A nanobody against B9 domain-containing protein 1

The target is the C2 B9-type domain of B9 domain-containing protein 1 from Xenopus laevis. Its site combines a largely nonpolar strand surface with a loop near the end of the domain.

Target sequence: FLLNVSGQIESAEFPEFDDLYCKYSFVYGHDWAPTSGIEEGISQITSKSQGGKQTLVWNFPVEITFKSTNPYGWPQIVISVYGPDVFGNDVVRGYGAVHLPFTPGRHTRTIPMFVPESS

Starting nanobody: EVQLVESGGGLVQPGGSLTLSCAASGFTSSDSNMAWYRQAPGKKRELVAGILSNGYPFYMDSVKGRFTISRDNAKNSVYLQMNSLRAEDTAVYYCAAIDSSNDDALYWGQGTLVTVSS

Co-folded model of the target and the binder:
Amino acid sequence: FLLNVSGQIESAEFPEFDDLYCKYSFVYGHDWAPTSGIEEGISQITSKSQGGKQTLVWNFPVEITFKSTNPYGWPQIVISVYGPDVFGNDVVRGYGAVHLPFTPGRHTRTIPMFVPESS
Amino acid sequence: EVQLVESGGGLVQPGGSLTLSCAASGFTSSDSNMAWYRQAPGKKRELVAGILSNGYPFYMDSVKGRFTISRDNAKNSVYLQMNSLRAEDTAVYYCAAIDSSNDDALYWGQGTLVTVSS
């Protein structure tokens, strides 16, 4: 069977940070294979908007098709978020992943992140 | 009730090795992303390494090449193999989990102390 995914990495919330970009890739079981689309990507840098909004918006496109004979090892999208430190070097600000949707139709998922410094 | 219980901490000389363990209960580890954090005295808790539910690992630059994270879903456990230990690795190490089956809630263990000293 085929799994065709078309969508976007819409936005993120990182209260302490601005000027972030993300990288994505996919991990999947050994019975899965990508047949078309893009397996990894790097977004543009985005900034928080004026007016007190804390949301960082990318709207970065993701399109990929997988094939498999076996639902085990269902693909996950892995997202890492980067931004500048006090010296201007890019450092990781978060890591997270979720499974691609199991059912047809339009889906929205919030991806919780492990962050480098936690209080 | 969700619990994370760390073990394996202790005193070790610089250049030595330790293996930390985190036993999870109250959720299925195959549905969770897990990580190790550490906190040295007077410092913020910092991420060390993590492992996704499918076994995909990631590492902070300070430990990449020296530490290895792994998981054993049959034992509902995550391990951190720490090699080439340095004095700056001295900290309380905490296991953390994001349980995607329960509103993506974040859970913490109580910690295990690692002391690297000659």

Numbering runs sequentially along each chain, without an antibody scheme. All structures and binding changes here are computational predictions, not observations.

At the start, binder Asn33, Ala35, Tyr37, Leu47, Phe58 and Ile98 surround Phe114 in the target loop. The framework hydrogen-bonds to that loop's backbone, while CDR2 covers the strands at target Val27, Gln76, Val78 and Ala97. Each round is compared with the parent sequence, the best design up to that point.

Round 1. With p.Ser53Ile/p.Asp104Asn in place, the binder is predicted to underperform the parent sequence. In CDR2, Ser53's hydrogen bond to target Gln76 gives way to isoleucine packing against target Gln76 and His99, while CDR3 position 104 stays against target Pro112. Binder Leu52, Tyr56 and Met60 each lose a contact, though Leu52 gains another. The fit may have shifted, but neither replacement can be blamed alone.

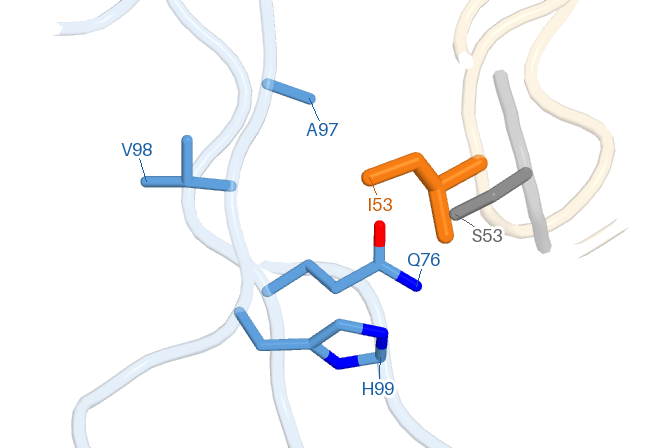
The p.Ser53Ile replacement beside target Gln76 and His99, with the old side chain gray, the new one orange and the target blue. In every panel, a dashed line is a polar contact in that particular model; the text follows the consensus of the predictions, so the two can differ.

Round 2. Provided p.Ser53Gln/p.Ile98Phe/p.Leu106Tyr is present, the binder's hold is expected to loosen sharply. In the parent sequence, Ser53 bonds to target Gln76, CDR3 Ile98 rests on target Pro112 and Phe114, and Leu106 grazes the latter. All three side chains grow, so crowding is possible, but no reliable bound structure emerges to identify a cause.

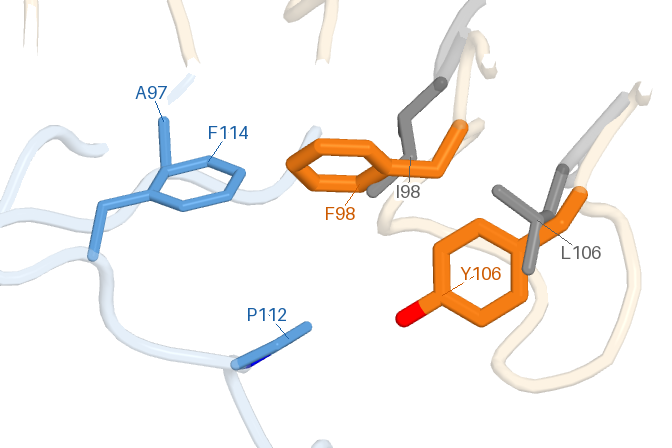
The p.Ile98Phe/p.Leu106Tyr replacements near target Ala97, Pro112 and Phe114, with the old binder overlaid on the new pose.

Round 3. Comment attached to p.Ile98Tyr: seems not to matter for predicted binding. Tyrosine keeps the contacts with target Pro112 and Phe114, and adds packing and a hydrogen bond at target Met113. A salt bridge also forms between binder Lys44 and target Glu117, but lost CDR2 packing may offset these gains. An aromatic ring appears to fit here, though it is not kept.

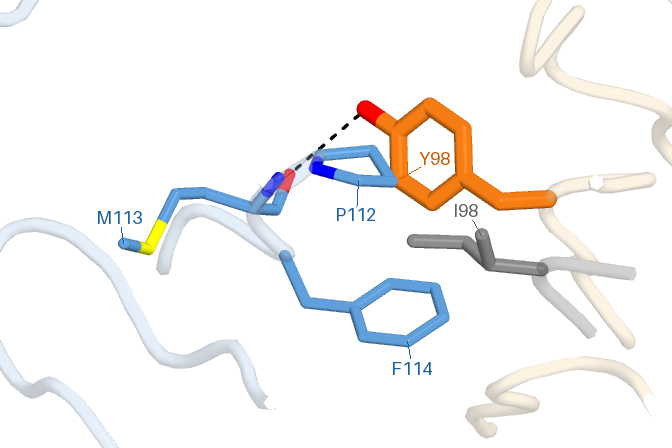
The p.Ile98Tyr replacement beside target Pro112, Met113 and Phe114.

Round 4. I'd call p.Tyr56Val/p.Ala97Ile a predicted loser for binding the target. CDR2 Tyr56 spans target Val27 and Val78, whereas the shorter valine reaches only Val27. In CDR3, binder position 97 loses its faint contact with target Phe114. Binder Asn54 also loses its packing, although Asp31 reaches target His99. Reduced coverage by CDR2 is a plausible cause, but the two replacements are not separated.

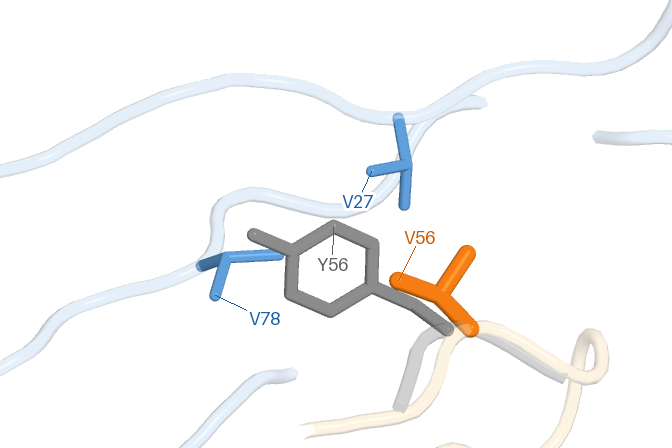
The p.Tyr56Val replacement beside target Val27 and Val78.

Round 5. Flag on p.Ser100Leu/p.Asp104Gly/p.Leu106Glu: possible slight gain in computed affinity. Within CDR3, Leu100 brushes target Ala97 and Val98, where serine had no lasting contact. Gly104 retains only a trace of aspartate's contact with target Pro112, and Glu106 gives up leucine's light touch on target Phe114. Binder Ile98 gains target Met113, while Tyr56 and Trp108 each lose a contact. This mixed picture singles out no cause, and all three replacements enter the parent sequence.

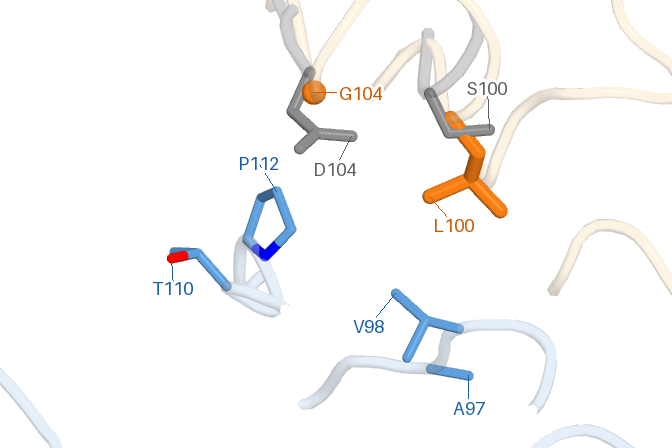
The p.Ser100Leu/p.Asp104Gly replacements near target Ala97, Val98 and Pro112.

Round 6. With p.Ser29Phe/p.Ser101Thr in place, the binder roughly matches the parent sequence in the prediction. Neither position, in CDR1 and CDR3 respectively, holds a persistent target contact before or after, which is consistent with the lack of effect. The pair is set aside.

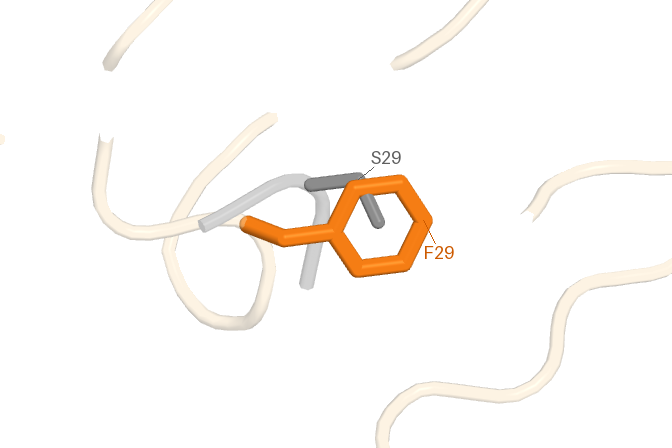
The p.Ser29Phe replacement, with no target residue near enough to draw.

Round 7. Provided p.Met34Ile is present, the modelled hold on the target loosens greatly. CDR1 Met34 only skims target Phe114, and the variant cannot be placed reliably. This position usually points into a nanobody's core, so a beta-branched side chain may disturb its neighbours, Asn33 and Ala35, which both meet the target.

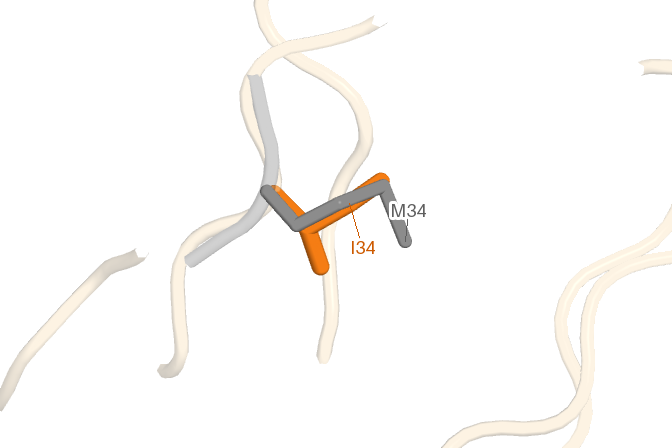
The p.Met34Ile replacement, with the old binder overlaid on the new pose and no target residue in drawing range.

Round 8. Comment attached to p.Ser53Leu: seems to help predicted binding a great deal. Serine offered only a hydrogen bond to target Gln76. Leucine bonds to it through the backbone and lies against target Gln76, Val98 and His99. Binder Tyr56 regains target Val78, and binder Leu100 settles onto target Val98. The likely benefit is more buried surface with a polar link retained. Isoleucine's result in round 1 suggests that shape matters too, although it came with a second replacement and a different parent. Leu53 is carried forward.

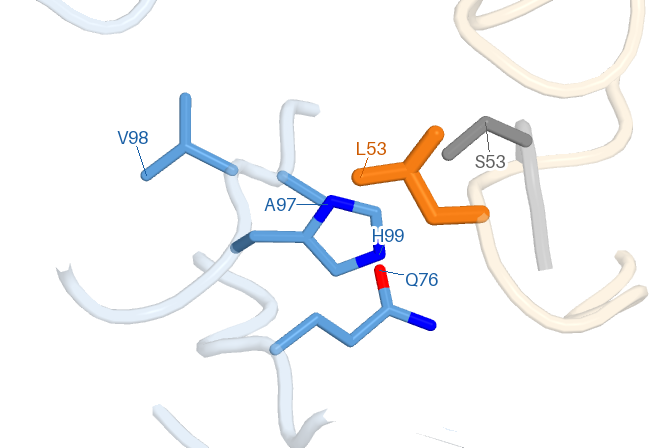
The p.Ser53Leu replacement beside target Gln76, Ala97, Val98 and His99.

Round 9. I'd call p.Asn54Glu neutral for predicted binding. CDR2 Asn54 now hydrogen-bonds to the backbone of target Val27 and Trp74, whereas the longer glutamate bonds to target His99. One polar attachment apparently substitutes for another, and the parent sequence stands.

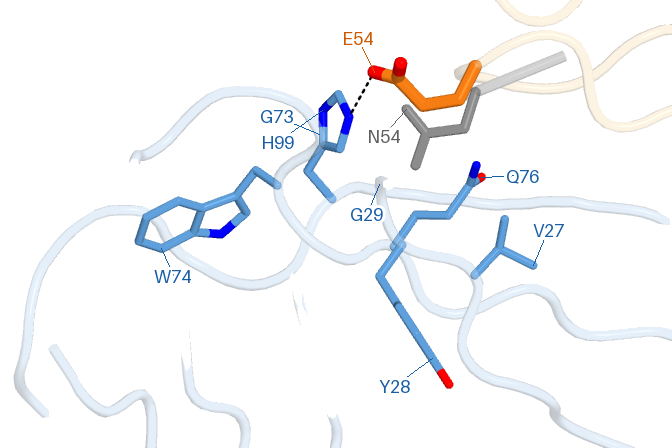
The p.Asn54Glu replacement among target Val27, Trp74, Gln76 and His99.

Round 10. Flag on p.Ala35Ile: possible large loss of computed affinity. Ala35, in CDR1, sits directly against target Phe114, and the isoleucine variant yields no trustworthy complex. A methyl group probably leaves room for the target's ring that a bulkier side chain would take away.

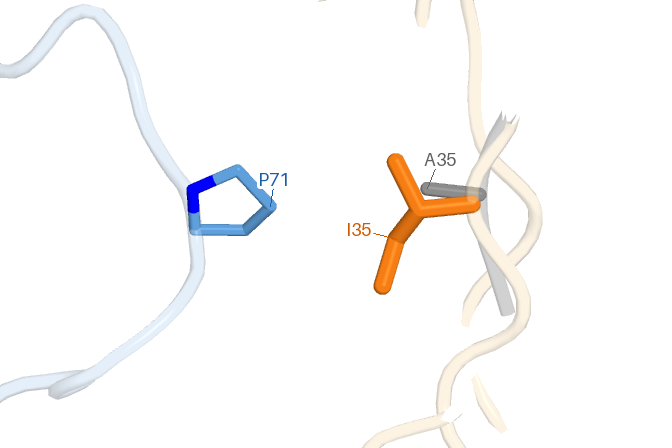
The p.Ala35Ile replacement near target Pro71, with the old binder overlaid on the new pose.

Round 11. With p.Thr28Asn/p.Asn54Asp/p.Asn102Asp in place, the binder is expected to perform about as well as the parent sequence. Like glutamate, Asp54 trades the bonds to the target backbone for one to target His99, again apparently an even exchange. Binder positions 28 in CDR1 and 102 in CDR3 have no stable target contact in either form. None of the three is retained.

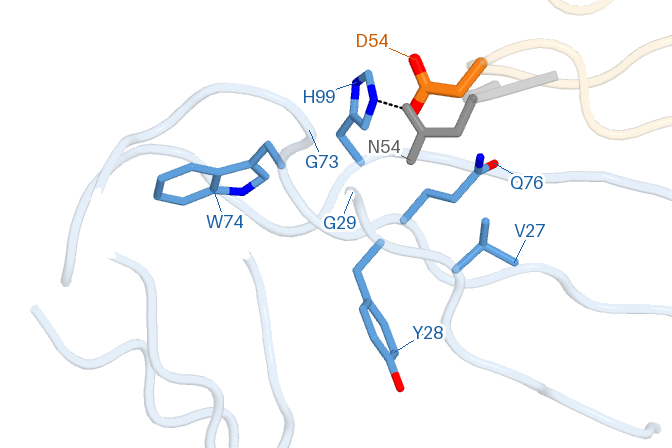
The p.Asn54Asp replacement among target Val27, Trp74, Gln76 and His99.

Round 12. Provided p.Phe58Met is present, the binder's hold is predicted to loosen markedly. CDR2 Phe58 touches both target Tyr95 and Phe114, but methionine keeps only Tyr95. Binder Leu47 also leaves target Phe114 and Val115 for Tyr95. A flexible, nonpolar chain seems a poor substitute for a flat ring that engages two aromatic partners.

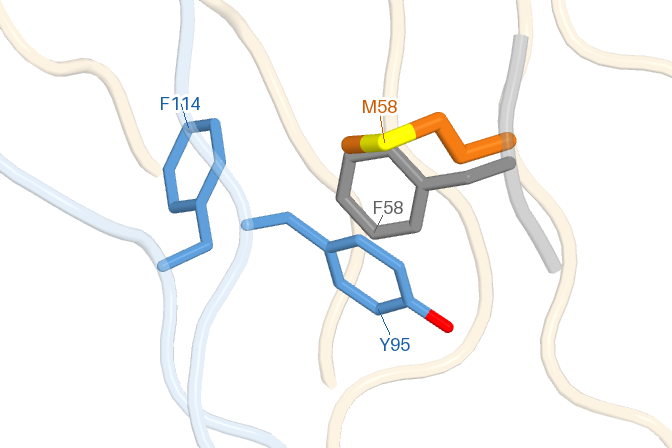
The p.Phe58Met replacement beside target Tyr95 and Phe114.

Round 13. Comment attached to p.Asn54Tyr: seems to hurt modelled binding slightly. Tyrosine spreads over target Val27, Tyr28, Gly73, Trp74, Gln76 and His99, keeping the hydrogen bond to Trp74 and exchanging the one to Val27 for His99. Binder Leu53 meanwhile loses target Val98. That loss may contribute, but the broader contact does not readily explain the result.

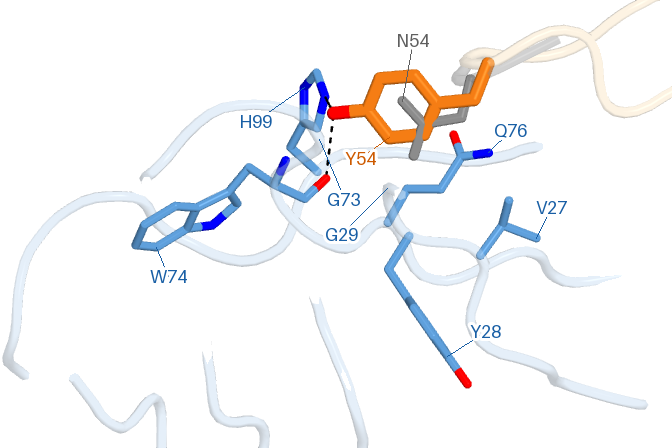
The p.Asn54Tyr replacement among target Val27, Tyr28, Trp74 and His99.

Round 14. I'd call p.Leu52Tyr/p.Ala96Met/p.Ile98Thr a heavy loser for predicted binding. In the parent sequence, CDR2 Leu52 covers target Val78 and Ala97. In CDR3, Ala96 lightly meets target Phe114, and Ile98 lies on target Pro112 and Phe114. The variant has no dependable bound arrangement, so crowding at binder positions 52 or 96 cannot be distinguished from lost nonpolar contact at 98.

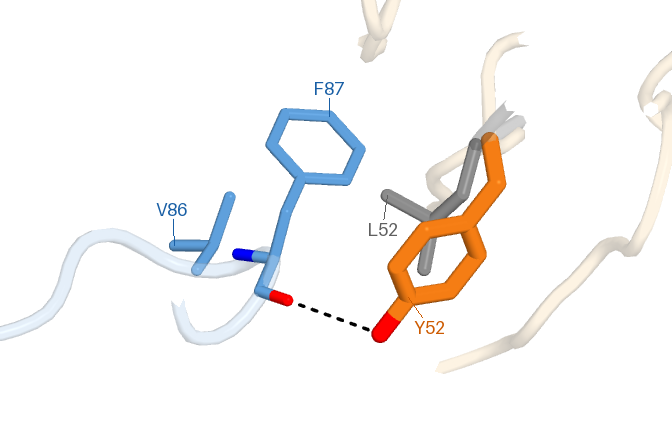
The p.Leu52Tyr replacement near target Val86 and Phe87, with the old binder overlaid on the new pose.

Round 15. Flag on p.Ser29Phe/p.Gly55Ser: a predicted affinity gain. Neither position steadily touches the target before or after. However, binder Leu52 takes over Leu53's backbone hydrogen bond to target Gln76 and gains target Gly96, while Leu53 adds target Ala97. Ser55 may be reshaping CDR2, given that Phe29 was part of a neutral pair in round 6, but it is never tested alone. Both replacements are carried forward.

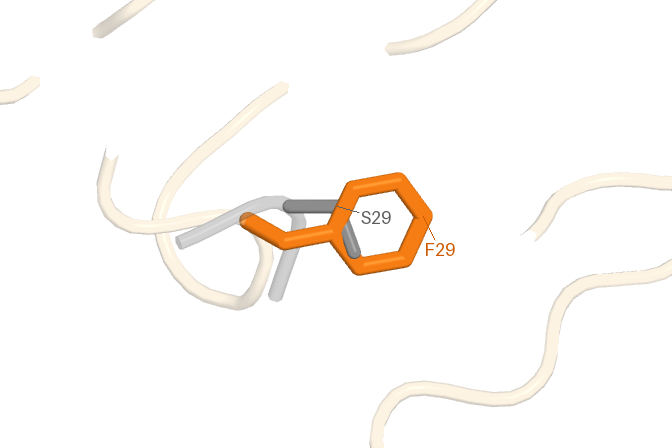
The p.Ser29Phe replacement, with no target residue close enough to show.

Round 16. With p.Asn54Pro in place, the binder is computed to underperform the parent sequence. Asn54 now makes a backbone hydrogen bond to target Gln76, whereas proline only rests against target Val27. Binder Leu52's bond to target Gln76 passes back to Leu53, which loses packing on target Gln76 and Ala97. Proline's rigid ring and missing amide hydrogen plausibly disrupt this turn.

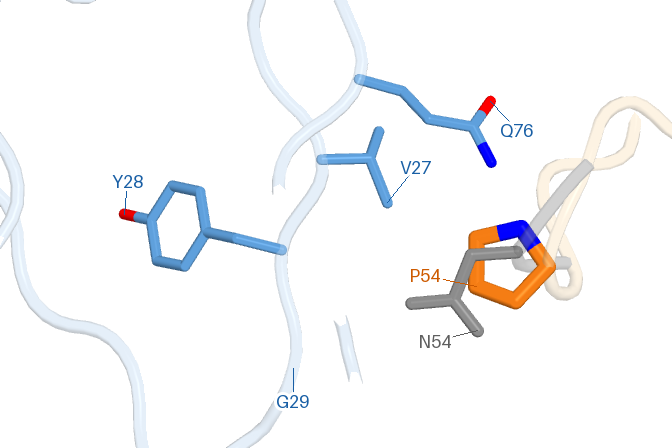
The p.Asn54Pro replacement beside target Val27, Tyr28 and Gln76.

The best design is the one from round 15, which is predicted to bind far better than the start. It carries p.Ser29Phe/p.Ser53Leu/p.Gly55Ser/p.Ser100Leu/p.Asp104Gly/p.Leu106Glu.

Final sequence: EVQLVESGGGLVQPGGSLTLSCAASGFTFSDSNMAWYRQAPGKKRELVAGILLNSYPFYMDSVKGRFTISRDNAKNSVYLQMNSLRAEDTAVYYCAAIDLSNDGAEYWGQGTLVTVSS

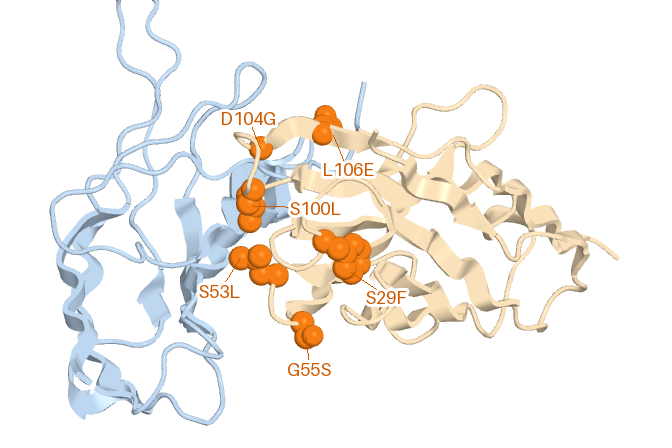
The whole final complex, with the target pale blue, the binder pale orange and side chains that differ from the start as orange spheres.

At the target loop, the predictions favor a close fit around Phe114, with a small side chain at binder position 35, an aromatic ring at 58, and isoleucine or tyrosine at 98. Binder Tyr37, Arg45 and Leu47 supply hydrogen bonds to the loop's backbone, although they are never varied.

On the strands, the predictions favor leucine at binder position 53, against target Gln76, Ala97, Val98 and His99. Binder Leu52, Tyr56 and Leu100 extend the nonpolar coverage, though the evidence for them comes only from combined replacements. Binder position 54 accepts asparagine, aspartate or glutamate, and Phe29 and Ser55 are best kept together. The binder replacements to avoid are isoleucine at 34 or 35, methionine at 58, and proline or, less strongly, tyrosine at 54.